The target was a putative bacterial pterin-4-alpha-carbinolamine dehydratase.

Target sequence: MTTADELRARHCTPQTQALPEARVAALLALLDGWQREGKAIVRTFSFPYYAATLGFVNRIAPMIHEQDHHPELTVTYNRCTVRYWTHSVDGGQGGLSENDFICAARIDALYREAL

Starting nanobody, numbered sequentially along the chain: QVQLQESGGGLVQPGGSLRLSCAASGRIDSRYVMSWFRQAPGKEREFVATAHWDDGSGFYADSVQGRFTVSRDNAKNTVYLQMNSLKPEDTAVYYCAIHDRRSFTFKPLYWGQGTQVTVSS

A model of the two together, with the target as the first chain:
Amino acid sequence: MTTADELRARHCTPQTQALPEARVAALLALLDGWQREGKAIVRTFSFPYYAATLGFVNRIAPMIHEQDHHPELTVTYNRCTVRYWTHSVDGGQGGLSENDFICAARIDALYREAL
Amino acid sequence: QVQLQESGGGLVQPGGSLRLSCAASGRIDSRYVMSWFRQAPGKEREFVATAHWDDGSGFYADSVQGRFTVSRDNAKNTVYLQMNSLKPEDTAVYYCAIHDRRSFTFKPLYWGQGTQVTVSS
């Protein structure tokens, strides 16, 4: 059985096919706080003050850059919403790939470790 | 040095209310932010609410917005969490924390010991 630790240890690779729905459900079940939203997964992280919110963005940025798999980030005073999907799968129709879940798991670990 | 002591936890029925207190010892001024976190069984610790010393503003996680209210008494170095319309998913150990609000890390300077809140029939 794949664990969240095993998932976050993987590296993003080029993806051409969206995951089957059963696989999406299994991977999403490994993550706490992430929700399916259309063809994406989304989690909102909340913070006690603005500098902490920006600090979180700064903390996740090297991982995002290294994995070359980019989320949409929405930053407010006390929230950072992370939205992941993979544009290139299914002929550009877009959808969820393993990369979305790898990066989600890595962001969760970075958040947890920062506490 | 600062020490934090939470109180006010307990057992309550769904829909009920509790008021938590967190008293800080030591020097506290407008540089600091006091916040509440919680940890449910088998889950990671998560942010709940914050109260700023400088303007009294409160900020909340989405899951508690509209149900929980923070307040503070600067003379007593105490922050309160009023929890209304409690749900079973609010069951957790609630921790008080204090932060330096100028820091770009969100790691607290100090944690309290925690107080148990249980919401069940």

All structures and binding effects described here were computed, and none was measured.

The first candidate, F59T+D100V, left predicted affinity about where it started. In the binder's CDR2, F59 had rested against target Y77 and N78, and the smaller threonine kept only N78. In CDR3, valine preserved the hydrogen bond from position 100 to target Y49, as a bond made by the backbone allows. The starting design remained the running best.

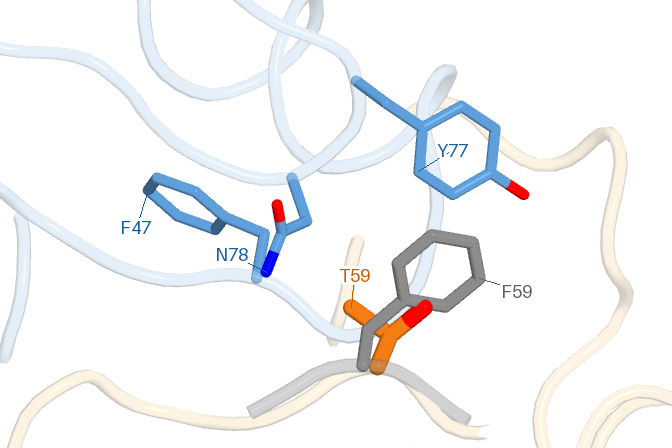
F59T is shown with target F47, Y77 and N78, with the old side chain in gray, the new one in orange and target residues in blue. Dashes in these pictures mark polar contacts in a single prediction; some don't hold up in repeat predictions, and the text doesn't count them.

With S103R, in CDR3, the nanobody was predicted to bind more tightly. Serine and arginine made the same backbone hydrogen bond to target Y49, so the new side chain had no obvious partner. Nearby, binder F106 gained contact with target R59 while binder F104 lost target G55, which suggests that the loop settled a little differently. S103R was carried forward as the running best.

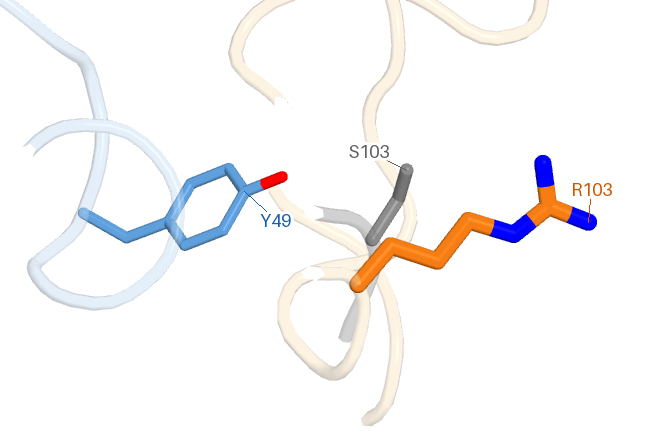
S103R is shown beside target Y49.

V33N, in CDR1, made no real difference to predicted binding. Valine had only grazed target P48 and Y49, whereas asparagine sat properly against Y49. However, binder R103 and T105 lost their backbone hydrogen bonds to that tyrosine, so gains and losses may have cancelled. The substitution was not kept.

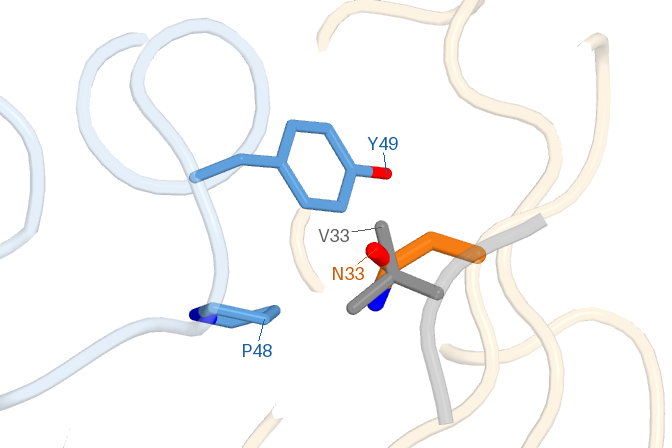
V33N is shown with target P48 and Y49.

T50I+R101T was a poorer predicted binder than the running best and was dropped. Isoleucine at CDR2 position 50 still lay against target P48, though without threonine's hydroxyl, and threonine at CDR3 position 101 still met target Y49. The backbone bond from binder R103 to Y49 disappeared, but that had also happened with V33N at no net cost, so the contacts did not settle the cause.

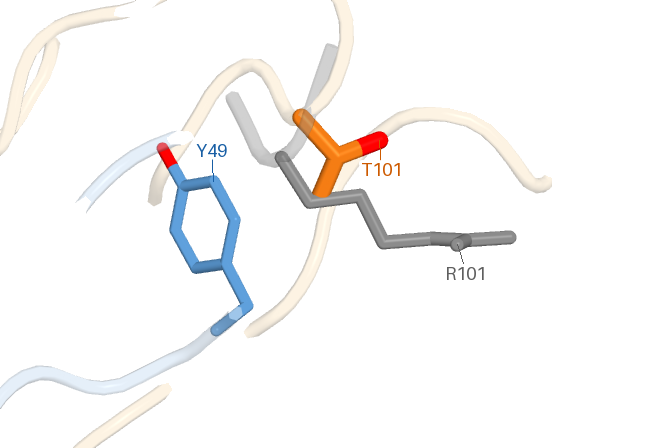
R101T is shown next to target Y49.

Predicted affinity held steady with R103M. Methionine retained the backbone hydrogen bond to target Y49, and the other contacts stayed in place. Since methionine is long but uncharged, the earlier gain over serine probably owed more to side-chain length or loop conformation than to positive charge. The running best kept its arginine.

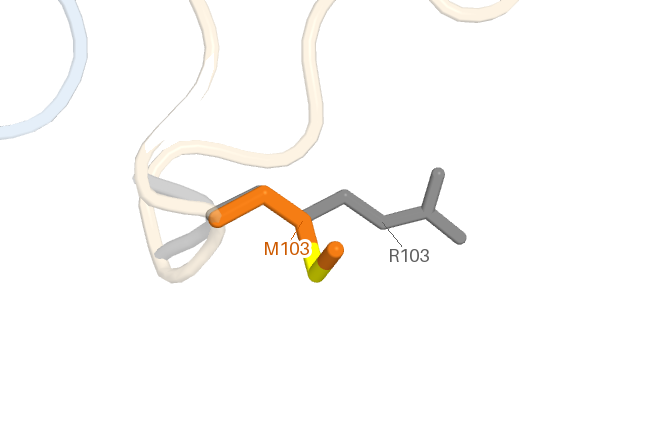
R103M is shown, with no target residue close enough to be drawn.

G58T+F104L+K107E was expected neither to help nor to hurt. Binder position 58, in CDR2, made no lasting target contact as either residue. In CDR3, leucine covered the same nonpolar helix residues as F104, target A51 and L54, suggesting that an aromatic ring was optional there. E107 sat more fully against target A114 than lysine had, while binder R103 lost its bond to Y49. None of these substitutions was adopted.

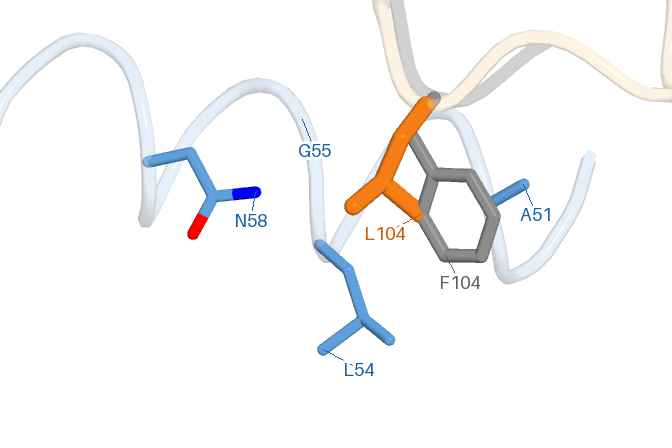
F104L is shown with target A51, L54, G55 and N58.

After P108R, predicted affinity fell sharply. Both proline and arginine at this CDR3 position merely brushed target L115, but the binder's framework residue F37 lost its contact with that leucine. Proline restricts the backbone, so it may have been holding the loop in a shape that let the framework reach the end of the target chain. The proline stayed.

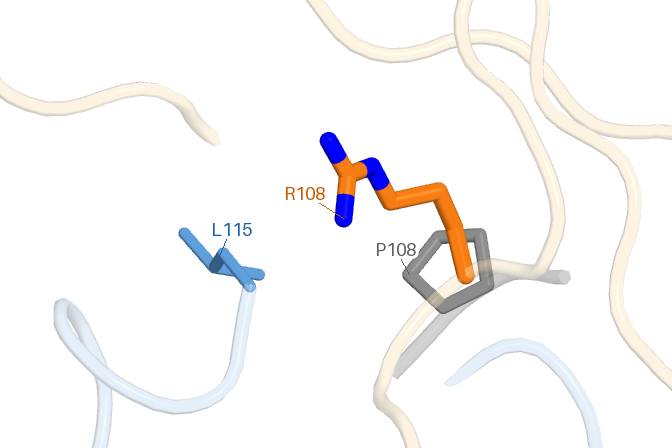
P108R is shown near target L115.

The candidate R101M+F104L+T105V was predicted to bind more weakly and was set aside. Binder M101 still touched target Y49, and L104 still covered target A51 and L54. T105, however, had made a backbone hydrogen bond to Y49, and valine left only glancing contacts with Y49 and the adjacent helix. Binder R103 lost its bond too. Valine resembles threonine without the hydroxyl, so that group may have helped position the loop, although no candidate tested it alone.

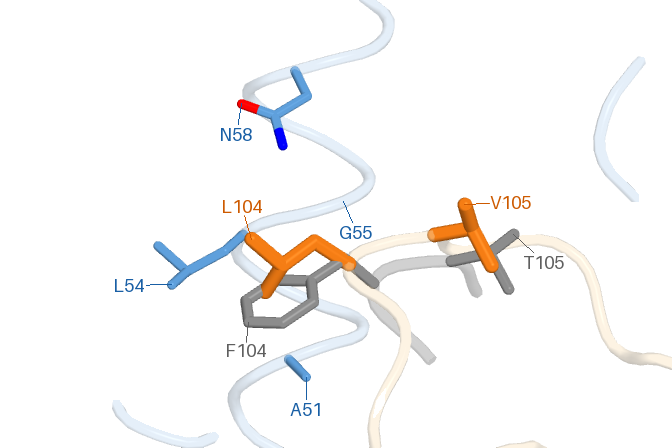
F104L and T105V are shown with target A51, L54, G55 and N58.

T50K+F104L+T105I was a far poorer predicted binder and was also discarded. It could not be placed reliably on the target, leaving no new contacts to interpret. Lysine brought a long, charged side chain to where binder T50 had met target P48, and isoleucine removed the hydroxyl at 105. Either was a likelier culprit than F104L, which had been tolerated in an earlier combination.

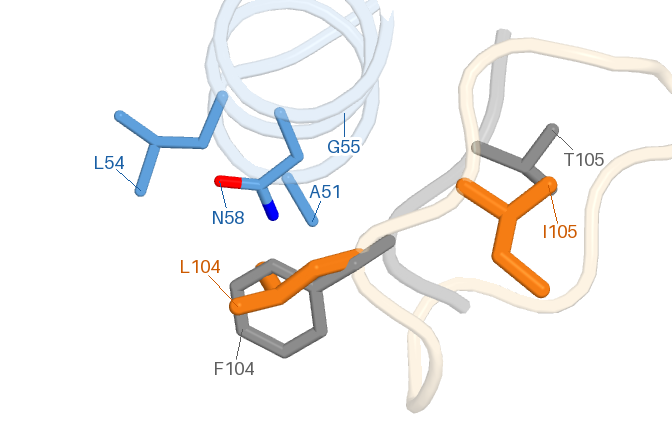
F104L and T105I are shown with target A51, L54, G55 and N58.

D100R was expected to hurt binding. The backbone hydrogen bond from this CDR3 position to target Y49 survived, and the contacts offered no explanation. The added bulk or the reversed charge may have disturbed the loop itself, and aspartate was retained.

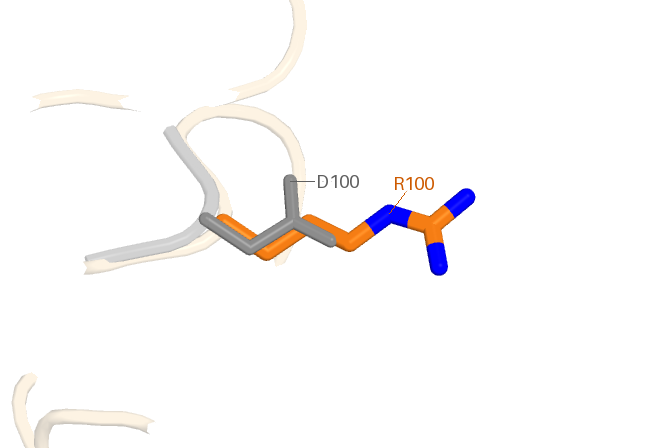
D100R is shown, with no target residue within drawing range.

Predicted affinity dropped steeply for T50P+R103G. Proline at binder position 50 lost steady contact with target P48, and glycine at 103 traded the backbone bond to target Y49 for faint contact with Y49 and A51. Proline can distort a strand and glycine can loosen a loop, so either could have contributed. The running best was unchanged.

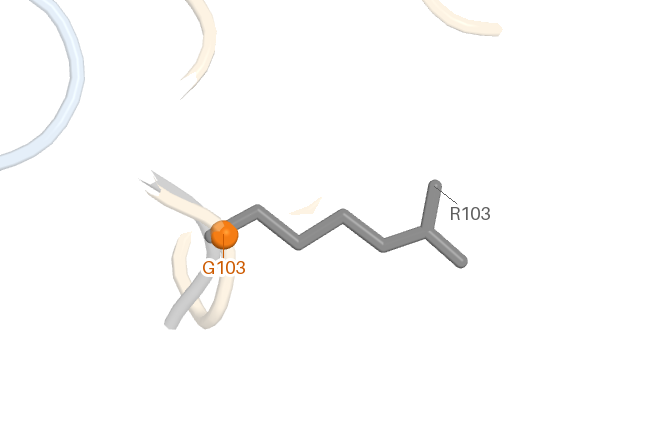
R103G is shown without target residues, as none is close enough.

V33P+R103S+K107P was predicted to bind much more weakly, and no dependable bound arrangement emerged. Binder V33 and K107 had only skimmed the target, but prolines there could have reshaped CDR1 and CDR3. The candidate also undid the favorable S103R substitution. The blame could not be divided, and none of it was kept.

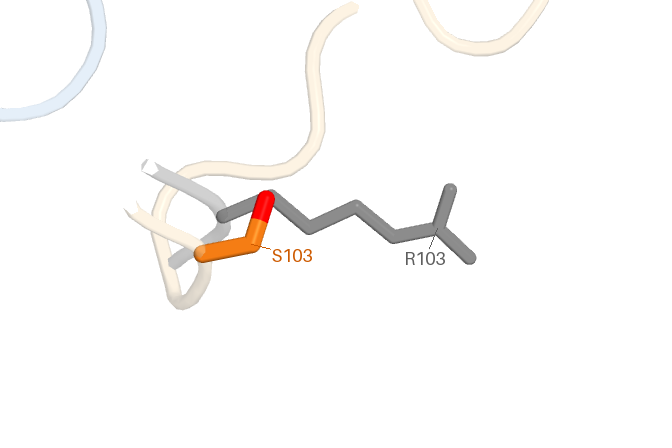
R103S is shown, with no target residue near enough to appear.

V33D+R102K+R103S gave a poorer predicted binder and was passed over. D33 lightly touched target Y49, K102 reached just to target A51 where arginine had made no stable contact, and S103 kept the backbone bond to Y49. New hydrogen bonds formed to target Y77, N78 and R79, but binder F106 lost target A52, F56 and R59. The new polar contacts apparently did not make up for that lost packing, and the return to serine may itself explain the fall.

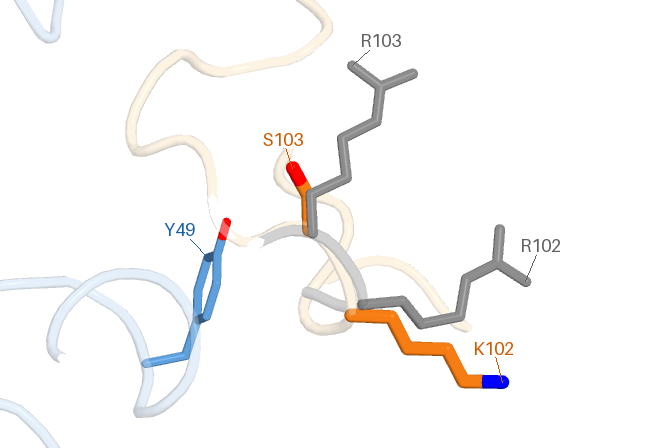
R103S and R102K are shown with target Y49.

R101Y was about as good a predicted binder as the running best, which it did not replace. Tyrosine lay against target Y49 as arginine had, although binder R103 lost its bond to that residue. Position 101 thus seemed not to need a positive charge, and an aromatic ring brought no net advantage.

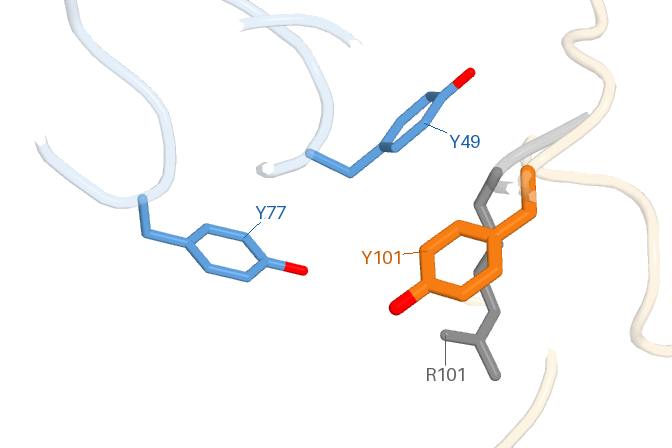
R101Y is shown with target Y49 and Y77.

With R101I+F106W, predicted affinity rose. Isoleucine preserved the contact with target Y49. Binder F106 had occupied a largely hydrophobic site formed by target F47, A52, F56, R59, Y111, A114 and L115. Tryptophan exchanged A52 for G55, kept the rest and added a hydrogen bond to the backbone of Y111. Its larger ring system and its NH donor, which phenylalanine lacks, offer a plausible explanation, though the substitutions were not tested separately. The pair became part of the running best.

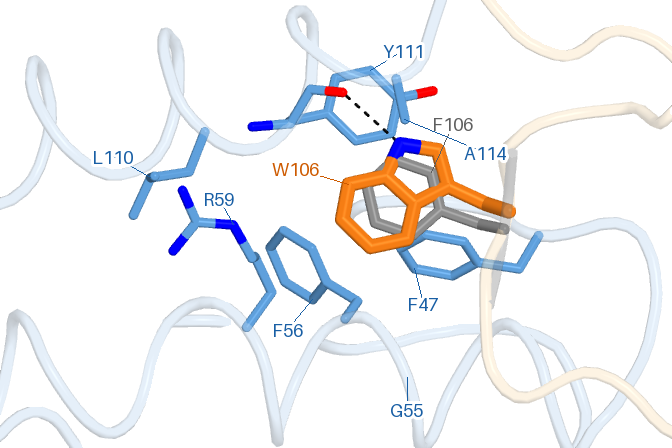
F106W is shown among target F47, G55, F56, R59, L110, Y111 and A114.

V33I+K107E did not shift predicted affinity appreciably and was left behind. Isoleucine made fuller contact with target Y49 than valine had, and glutamate rested against target A114, as lysine did in this background. As with V33N, a closer approach to Y49 from CDR1 brought no net gain.

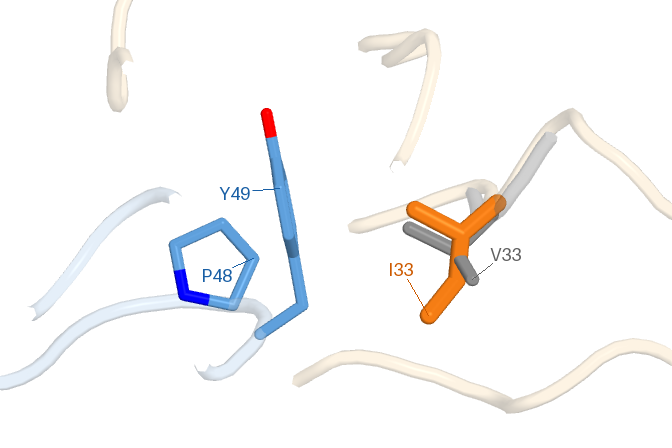
V33I is shown beside target P48 and Y49.

R31E+F59V+K107E was predicted to bind more tightly and became the running best. CDR1 position 31 had no steady target contact before or after, V59 kept phenylalanine's contacts with target Y77 and N78, and E107 stayed against target A114. Elsewhere, binder T50 gained a hydrogen bond to the backbone of target P48, the backbone of binder Y60 bonded to N78, and binder D62 packed against target R79. The smaller valine may have let this edge of the binder sit closer, but a contribution from the charge reversals could not be excluded.

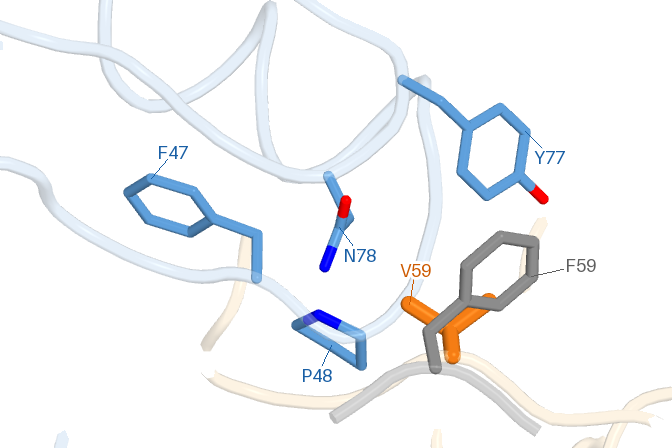
F59V is shown with target F47, P48, Y77 and N78.

D100W lowered predicted affinity and was not adopted. The backbone bond to target Y49 again persisted, so the contacts did not reveal why. Arginine and tryptophan had both been unfavorable here, while valine had been tolerated alongside F59T, which hinted that binder position 100 suits a small side chain.

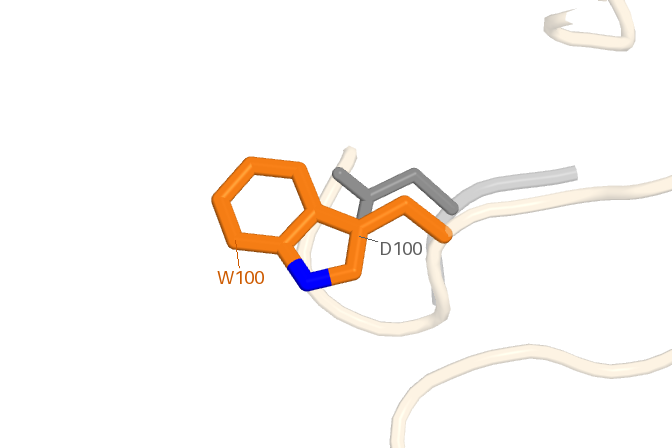
D100W is shown, with no target residue close enough to include.

The best design overall combined R31E+F59V+R101I+S103R+F106W+K107E. It was a far better predicted binder than the starting nanobody, with a confidently modelled interface.

Final sequence: QVQLQESGGGLVQPGGSLRLSCAASGRIDSEYVMSWFRQAPGKEREFVATAHWDDGSGVYADSVQGRFTVSRDNAKNTVYLQMNSLKPEDTAVYYCAIHDIRRFTWEPLYWGQGTQVTVSS

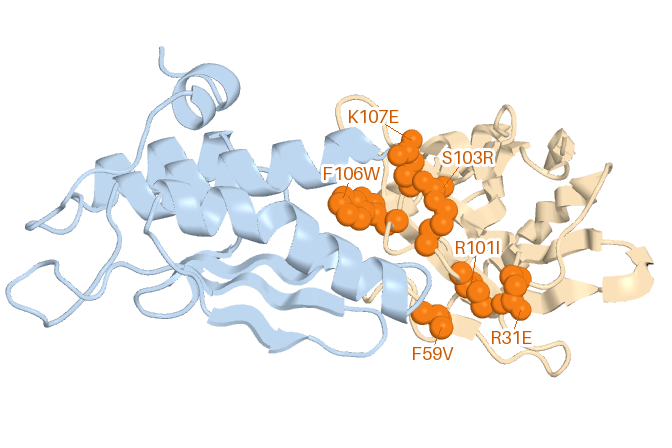
The whole final complex is shown with the target in pale blue, the binder in pale orange and the side chains that differ from the start as orange spheres.

For this target, the predictions favored a CDR3 that gripped target Y49 through backbone hydrogen bonds from binder positions 100, 103 and 105, and placed a large aromatic side chain at 106. Tryptophan there, introduced along with I101, filled the site around target F47, F56, Y111 and L115. Around these anchors, the predictions favored a small residue at 100, a long one such as arginine or methionine at 103, a hydrophobic one at 104 and proline at 108, with threonine the safest choice at both 50 and 105. Positions 33, 101 and 107 accepted varied side chains.

The binder's framework also carried the modelled interface. F37 and W111 met target L115, and binder F47 lay against target S46, F47 and P48. Salt bridges joined binder K43 to target D32, E44 to target R43 and R112, and D62 to target R79. These framework positions were never varied, so their case rested on contacts alone. Beside them, a compact valine at 59 was sufficient to cover target Y77 and N78.

The predictions argued most directly against bulky residues at binder position 100 and against replacing P108 with arginine. From combined substitutions, they also cautioned against new prolines in the binding loops, glycine or serine at 103, and giving up either threonine at 50 or 105.